This site posed a problem of mixed chemistry: exposed aromatic rings and prolines on the target's loops lay beside a cleft lined with both acidic and basic side chains. The target was a cyanobacterial 2-amino-4-hydroxy-6-hydroxymethyldihydropteridine diphosphokinase, an enzyme of folate biosynthesis, and the binder was a helical minibinder of 76 residues. Every structure and binding outcome described here was computed, not measured.

Target sequence: MNKIQCAIALGSNLGNSLNILEKTIQIFNQLSEVHLKSYSHWYKNIPFGPPQPNYLNGCAILETYLVPDKLLETLLKIERQWGRVHQERWGPRTLDLDLLLYGDLILKTDTLQIPHPRMIQRGFVLIPLAEISPDWVHPLSKKKIVQLLDEVDCSGVSLYQPN

Starting binder: MKFSAEKMSKKELAELYERLENSNDKDLRKAAELGKKYGLSVEEATKFFAGYYNLYMRGELSAEEIFEEFLEELKQ

Each step mutated the template, meaning the best design up to that point. All mutations were in the binder.

## Step 1: F70L

With F70L, in helix 4, predicted binding was much weaker. The phenylalanine had rested against target W90, and the leucine variant could not be placed reliably. Leucine kept the hydrophobicity but probably offered the indole too little flat surface.

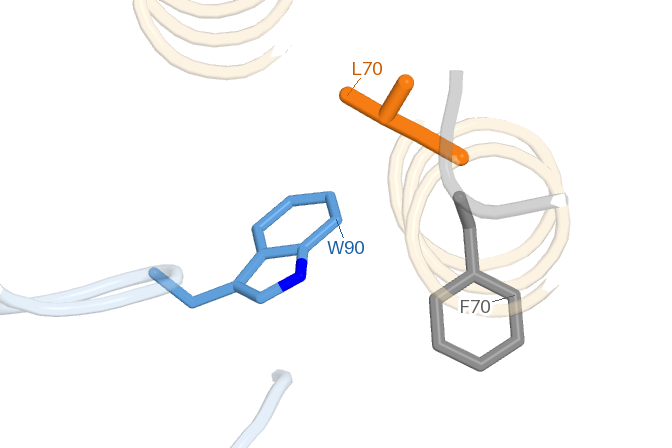
F70L beside target W90, with the old side chain in gray, the new one in orange and the target in blue. The close-ups each come from a single predicted structure, whose polar contacts are dashed; the discussion ignores those that don't recur across predictions.

## Step 2: G51Y/Y52L/R58W

The helix 3 mutations G51Y/Y52L/R58W came out behind in the prediction. Y51 reached target W90, but binder I66 and F70 lost touch with it, suggesting that the tyrosine displaced them. L52 still met target F48. W58 lay against target R93 and D96 without the arginine's hydrogen bonds to the backbone of target R89 and G91. Any of these changes could have contributed.

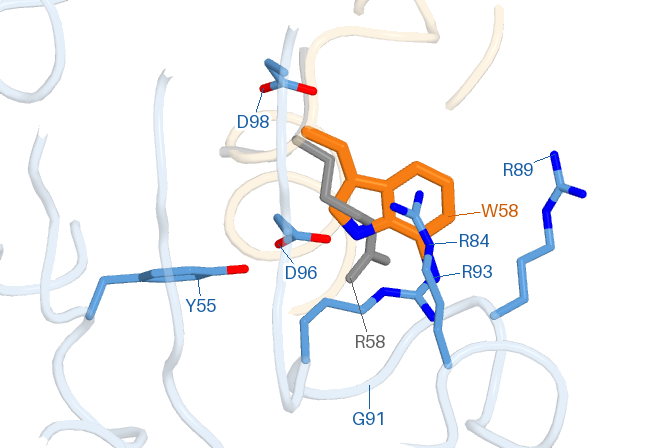
R58W among target Y55, R89, G91, R93 and D96.

## Step 3: F49K

Predicted affinity fell sharply with F49K, in helix 3. The phenylalanine had only grazed target F48, P50 and Q52, so direct contacts hardly explained why the variant had no dependable pose. The ring may have supported the binder's own core, where a charge would be costly.

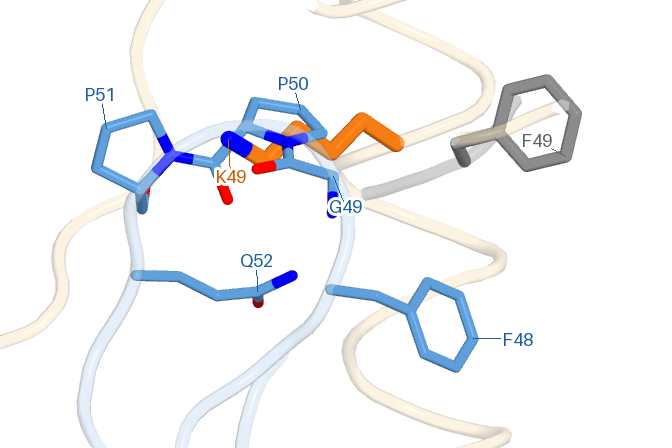
F49K, overlaid on the template's pose, near target F48, P50 and Q52.

## Step 4: K2Q/L28T/M57E

K2Q/L28T/M57E was predicted to weaken binding greatly, and no convincing complex emerged. K2, in the N-terminal loop, had touched target E88. L28 in helix 2 had leaned on target F48, and M57 in helix 3 on target Y55 and F124. Polar groups plausibly suited those aromatic surfaces poorly, though the effects could not be separated.

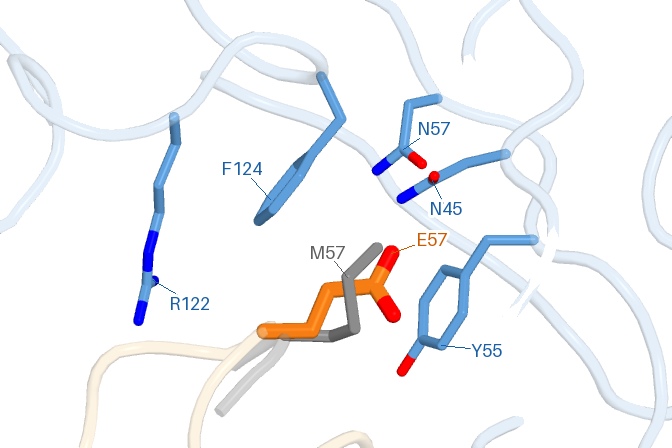
M57E, superposed on the template's pose, with target Y55 and F124.

## Step 5: Y56E/F70Y

For Y56E/F70Y, predicted binding was weaker. Y70 kept a ring against target W90. In helix 3, Y56 had lain against target F48, R122 and F124 and hydrogen-bonded to R122 through the backbone, whereas E56 made only a salt bridge with R122. The ion pair probably did not repay the lost packing, although the new hydroxyl at 70 may also have cost something.

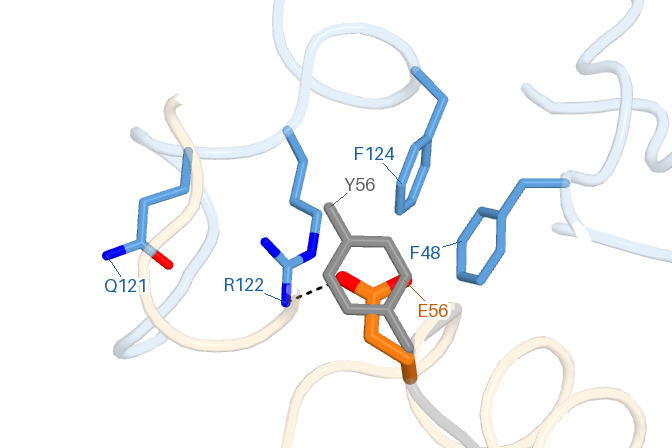
Y56E with target F48, R122 and F124.

## Step 6: A5P/G51A

A5P/G51A came out far behind in the prediction, with its placement uncertain. A5, in the N-terminal loop, had sat on target P50, while G51 in helix 3 had merely brushed target W90. Proline restricts a backbone, and a methyl group can crowd a space left by glycine, but this pair could not distinguish those explanations.

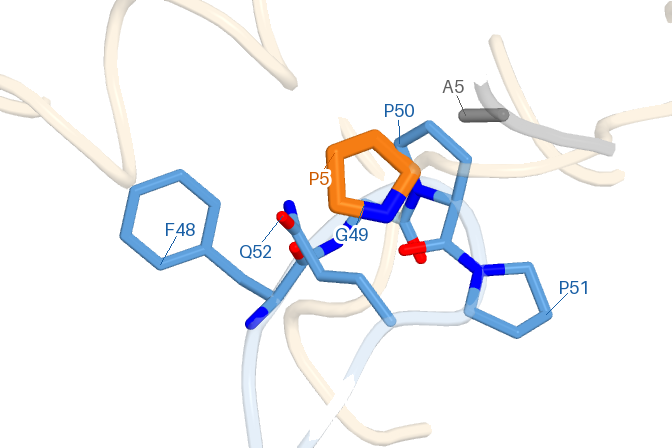
A5P, overlaid on the template's pose, beside target P50 and P51.

## Step 7: E6R/E69S

Predicted affinity fell with E6R/E69S. Loop residue E6 had scarcely reached target P50 and P51, but E69 in helix 4 had formed a salt bridge with target R89 and lain against W90. The variant's pose was unreliable. Serine lacks both the charge and the reach of glutamate, making it the likelier cause.

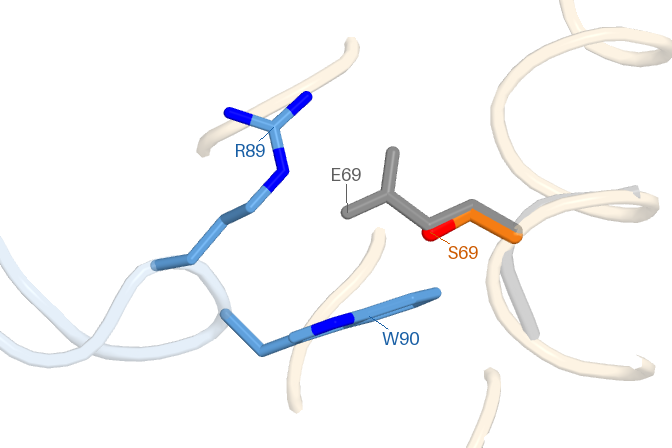
E69S, superposed on the template's pose, near target R89 and W90.

## Step 8: Y53W/N54D/M57Y

Y53W/N54D/M57Y, all in helix 3, left predicted binding far weaker and the pose unresolved. Y53 had fitted against target P47, F48, Q52 and Y55, with M57 nearby on target Y55 and F124, so larger rings may have overfilled the space. N54 had hydrogen-bonded to target N13, Q52 and the W90 backbone, and aspartate cannot donate hydrogen bonds as that amide can.

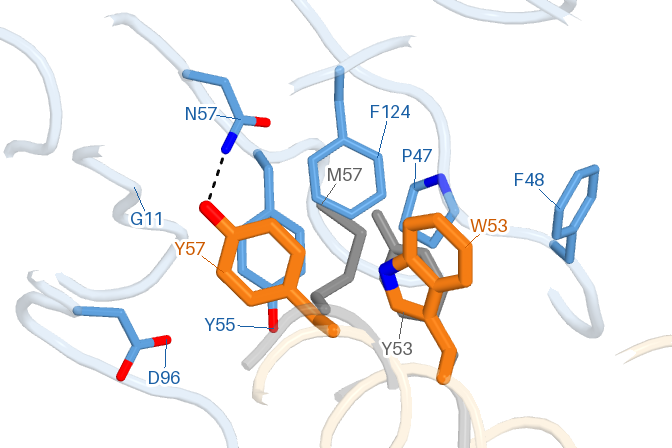
M57Y and Y53W among target P47, F48, Y55 and F124.

## Step 9: F70I

F70I was predicted to weaken binding. The binder adopted a different pose, in which I70 had no lasting contact with the target. As with leucine, an aliphatic side chain seemed a poor substitute for the ring against target W90.

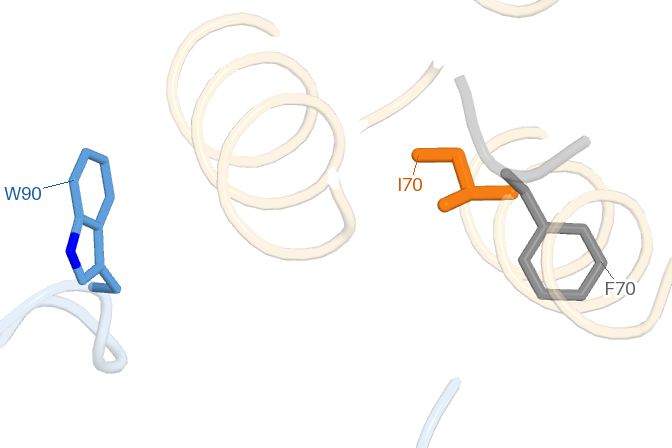
F70I and target W90.

## Step 10: E6D/E69L

With E6D/E69L, predicted affinity dropped steeply and the complex was poorly defined. D6 was a conservative change at the edge of the interface. Leucine could in principle have covered target W90, but could not pair with target R89. Both variants lacking E69 had now lost ground, pointing to that salt bridge, though both also changed position 6.

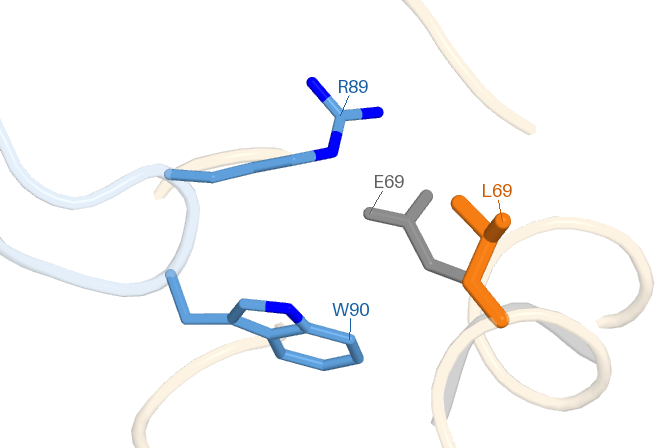
E69L, overlaid on the template's pose, with target R89 and W90.

## Step 11: R58A

R58A, in helix 3, came out ahead in the prediction and became the template. The arginine had hydrogen-bonded to the backbone of target R89 and G91, but held its positive charge close to target R93. Alanine still touched R93, and relief of that repulsion probably outweighed the lost bonds. Elsewhere, binder N24 traded its hydrogen bond to the backbone of target E151 for bonds to the backbone of Q121 and D153.

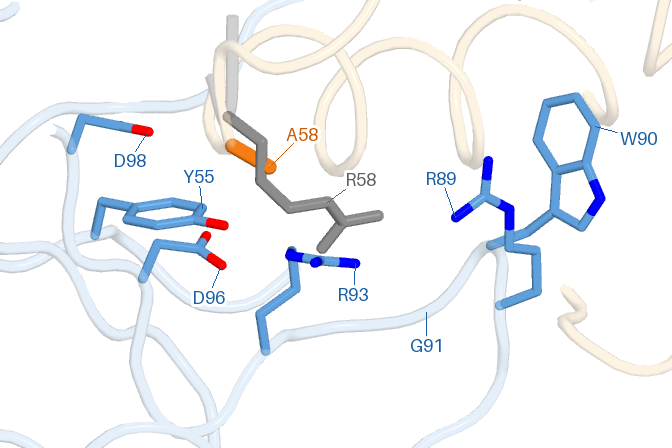
R58A among target R89, G91, R93 and D96.

## Step 12: Y53R

Predicted binding was much weaker with Y53R. The arginine stayed against target P47, F48 and Q52 and added hydrogen bonds to the backbone of target F48 and P50, but no longer reached target Y55. New polar bonds apparently did not make up for a ring spanning this aromatic patch.

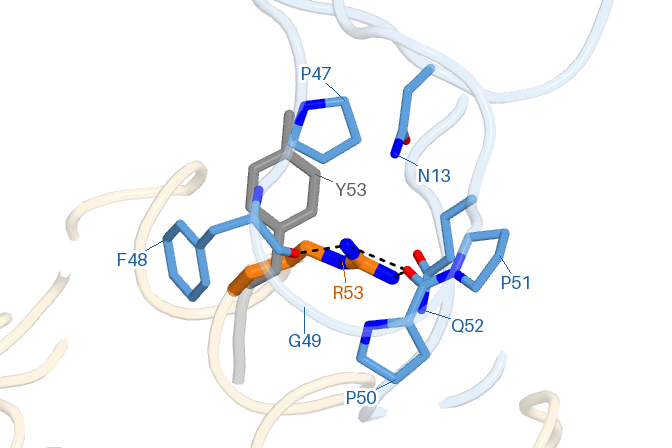
Y53R beside target P47, F48, P50 and Q52.

## Step 13: A5P/L61Q/E73D

Predicted affinity rose with A5P/L61Q/E73D, and all three were carried forward. In helix 4, the shorter D73 stayed against target W90 and gained a hydrogen bond to it. P5 retained the contact with target P50, and loop residue Q61 remained peripheral. Binder F3 also gained a backbone hydrogen bond to target E88. No single mutation could be credited, but proline was evidently tolerated here, casting suspicion on G51A in step 6.

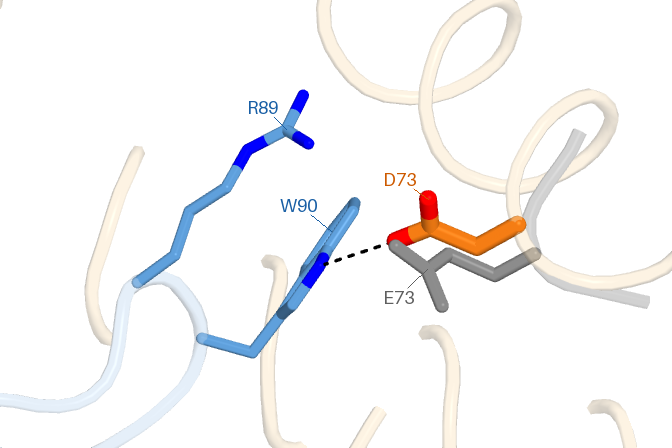
E73D with target R89 and W90.

## Step 14: Y53H

Y53H fell far behind the template in the prediction. The smaller, more polar ring kept target P47 and F48 but lost target Y55. Arginine had lost that same contact, which suggested that position 53 needed to reach it.

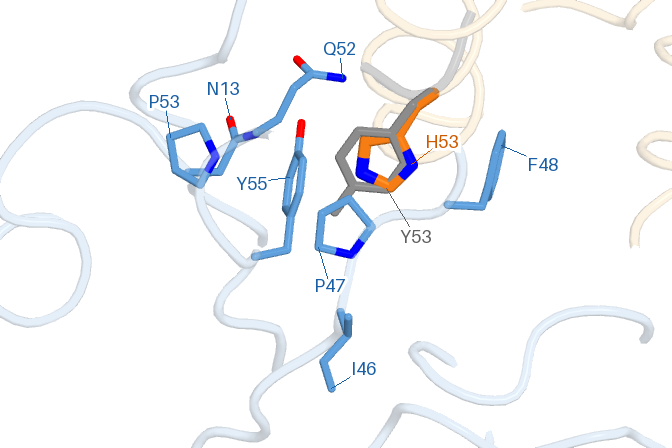
Y53H near target P47, F48 and Y55.

## Step 15: Y52F/A58V

Y52F/A58V was predicted to weaken binding substantially. F52 still lay on target F48, while V58 pressed against target Y55, R93 and D96, which alanine had only skimmed in this template. Binder D25 lost a salt bridge with target R122, and binder N54 its contact with R93. Branched valine may have crowded this polar spot, though the missing hydroxyl at 52 could also have mattered.

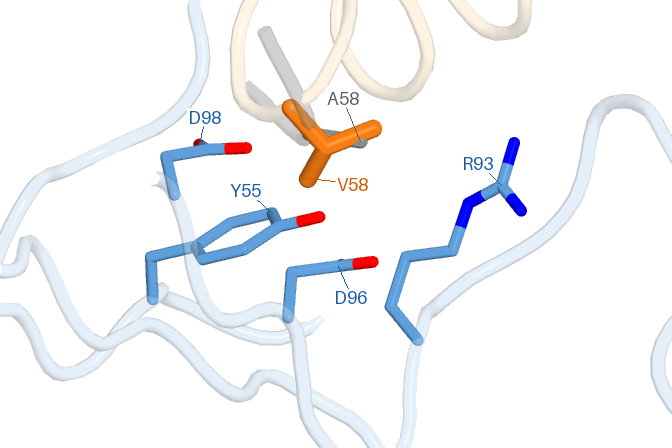
A58V among target Y55, R93, D96 and D98.

## Step 16: M8Q

Predicted affinity fell heavily with M8Q. This loop methionine had covered target G49 and P50, whereas glutamine made no persistent contact. Binder M1 also left target W90, and binder F3 lost target Q52 and E88. The methionine seemed to be a hydrophobic anchor for the N-terminal segment.

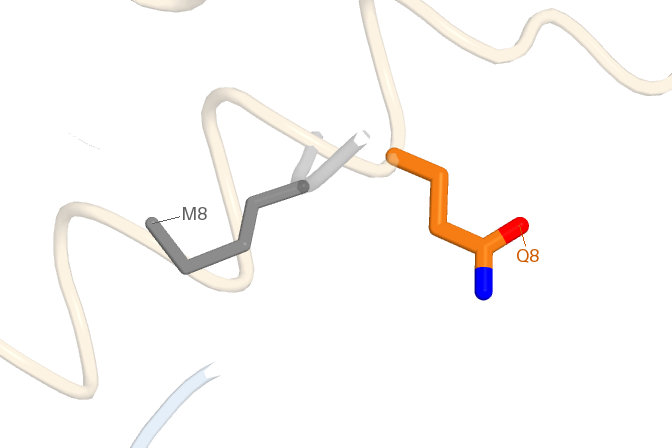
M8Q, with the old binder laid onto the new pose and no target residue close enough to draw.

## Step 17: E6K/E60K

With E6K/E60K, predicted binding was stronger, and the pair entered the template. E60, in the loop after helix 3, had begun the run paired with target R84 but now sat near the acidic target E79 and D98. Lysine turned that repulsion into salt bridges with both and hydrogen-bonded to the backbone of target L97. K6 hardly met the target, so position 60 was the more plausible source of the gain, although it was not tested alone.

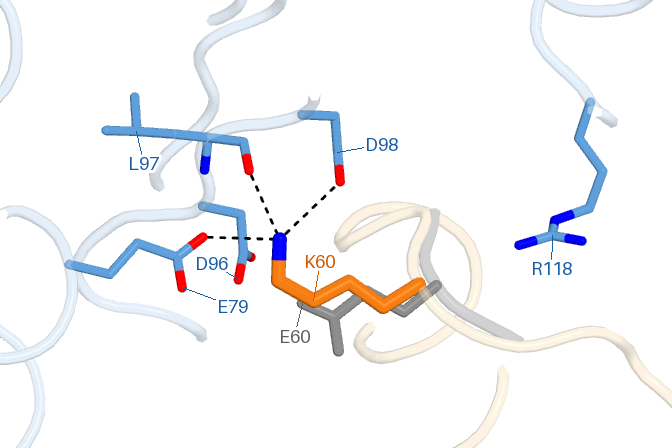
E60K with target E79, L97 and D98.

## Step 18: A50G

A50G, in helix 3, left predicted affinity essentially unchanged and was not kept. Glycine lost the methyl contact with target P50 but preserved the backbone hydrogen bond to target Q52. The methyl group apparently contributed little.

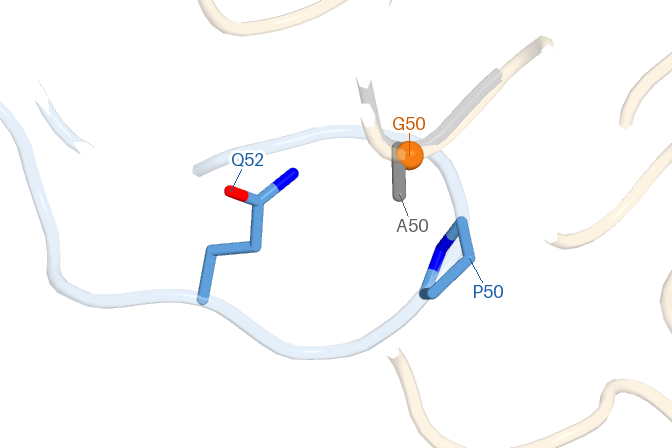
A50G beside target P50 and Q52.

## Step 19: K26S/A50G/Y53H

K26S/A50G/Y53H came out about level in the prediction, so the template stood. In helix 2, S26 kept the backbone hydrogen bond to target Q121 and added another through its side chain, while G50 behaved as before. Unlike in step 14, H53 reached target Y55 as well as P47 and F48, and binder N54 gained a hydrogen bond to Y55. Histidine's tolerance probably depended on that reach, though it was unclear whether the accompanying mutations or the newer template allowed it.

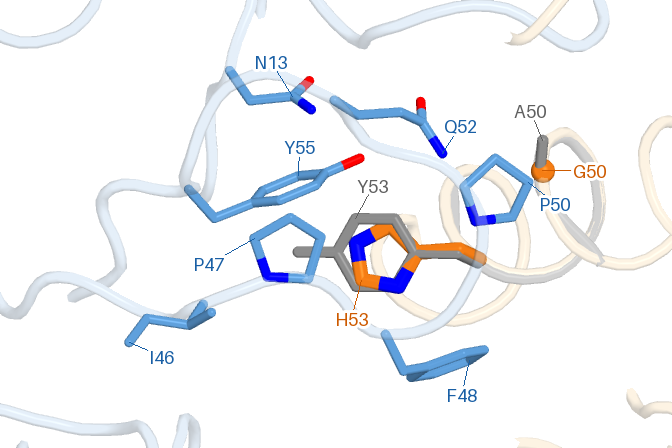
Y53H and A50G among target P47, F48, P50, Q52 and Y55.

## What the target wants

The best design was the one from step 17, carrying A5P/E6K/R58A/E60K/L61Q/E73D. Its interface was confidently modelled, and its predicted binding was far stronger than that of the starting binder.

Final binder: MKFSPKKMSKKELAELYERLENSNDKDLRKAAELGKKYGLSVEEATKFFAGYYNLYMAGKQSAEEIFEEFLEDLKQ

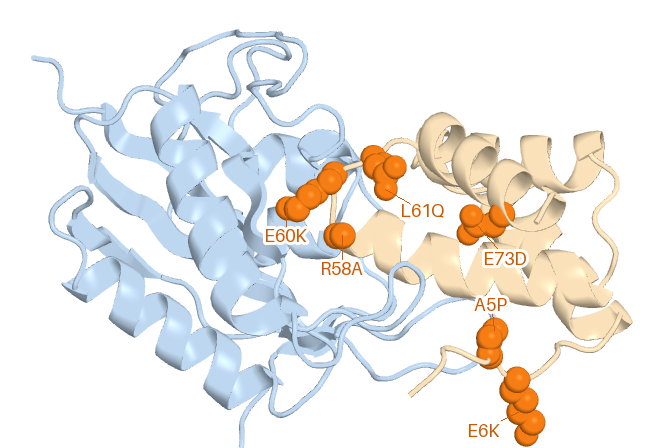
The final complex, with the target in pale blue, the binder in pale orange and the side chains that differ from the start as orange spheres.

The predictions favored enclosing target W90 with binder F3, L55, I66 and an aromatic F70, with D73 hydrogen-bonding to it and E69 pairing with neighbouring target R89. They favored nonpolar cover for target F48 and P50, supplied by binder M8, L16, L20, L28, Y52 and Y56. Position 53 did best with a ring that reached target Y55, alongside binder M57 and the hydrogen-bonding amide of N54. In the charged cleft, the preference was for a small, neutral residue at 58 beside target R93, and a lysine at 60 facing target E79 and D98.

The predictions disfavored aliphatic replacements for F70, polar replacements for M8 or F49, and arginine at 53. On the less certain evidence of combined mutations, they also argued against bulk at 51 or 58, acids at 54, 56 or 57, and removing the charge at 69.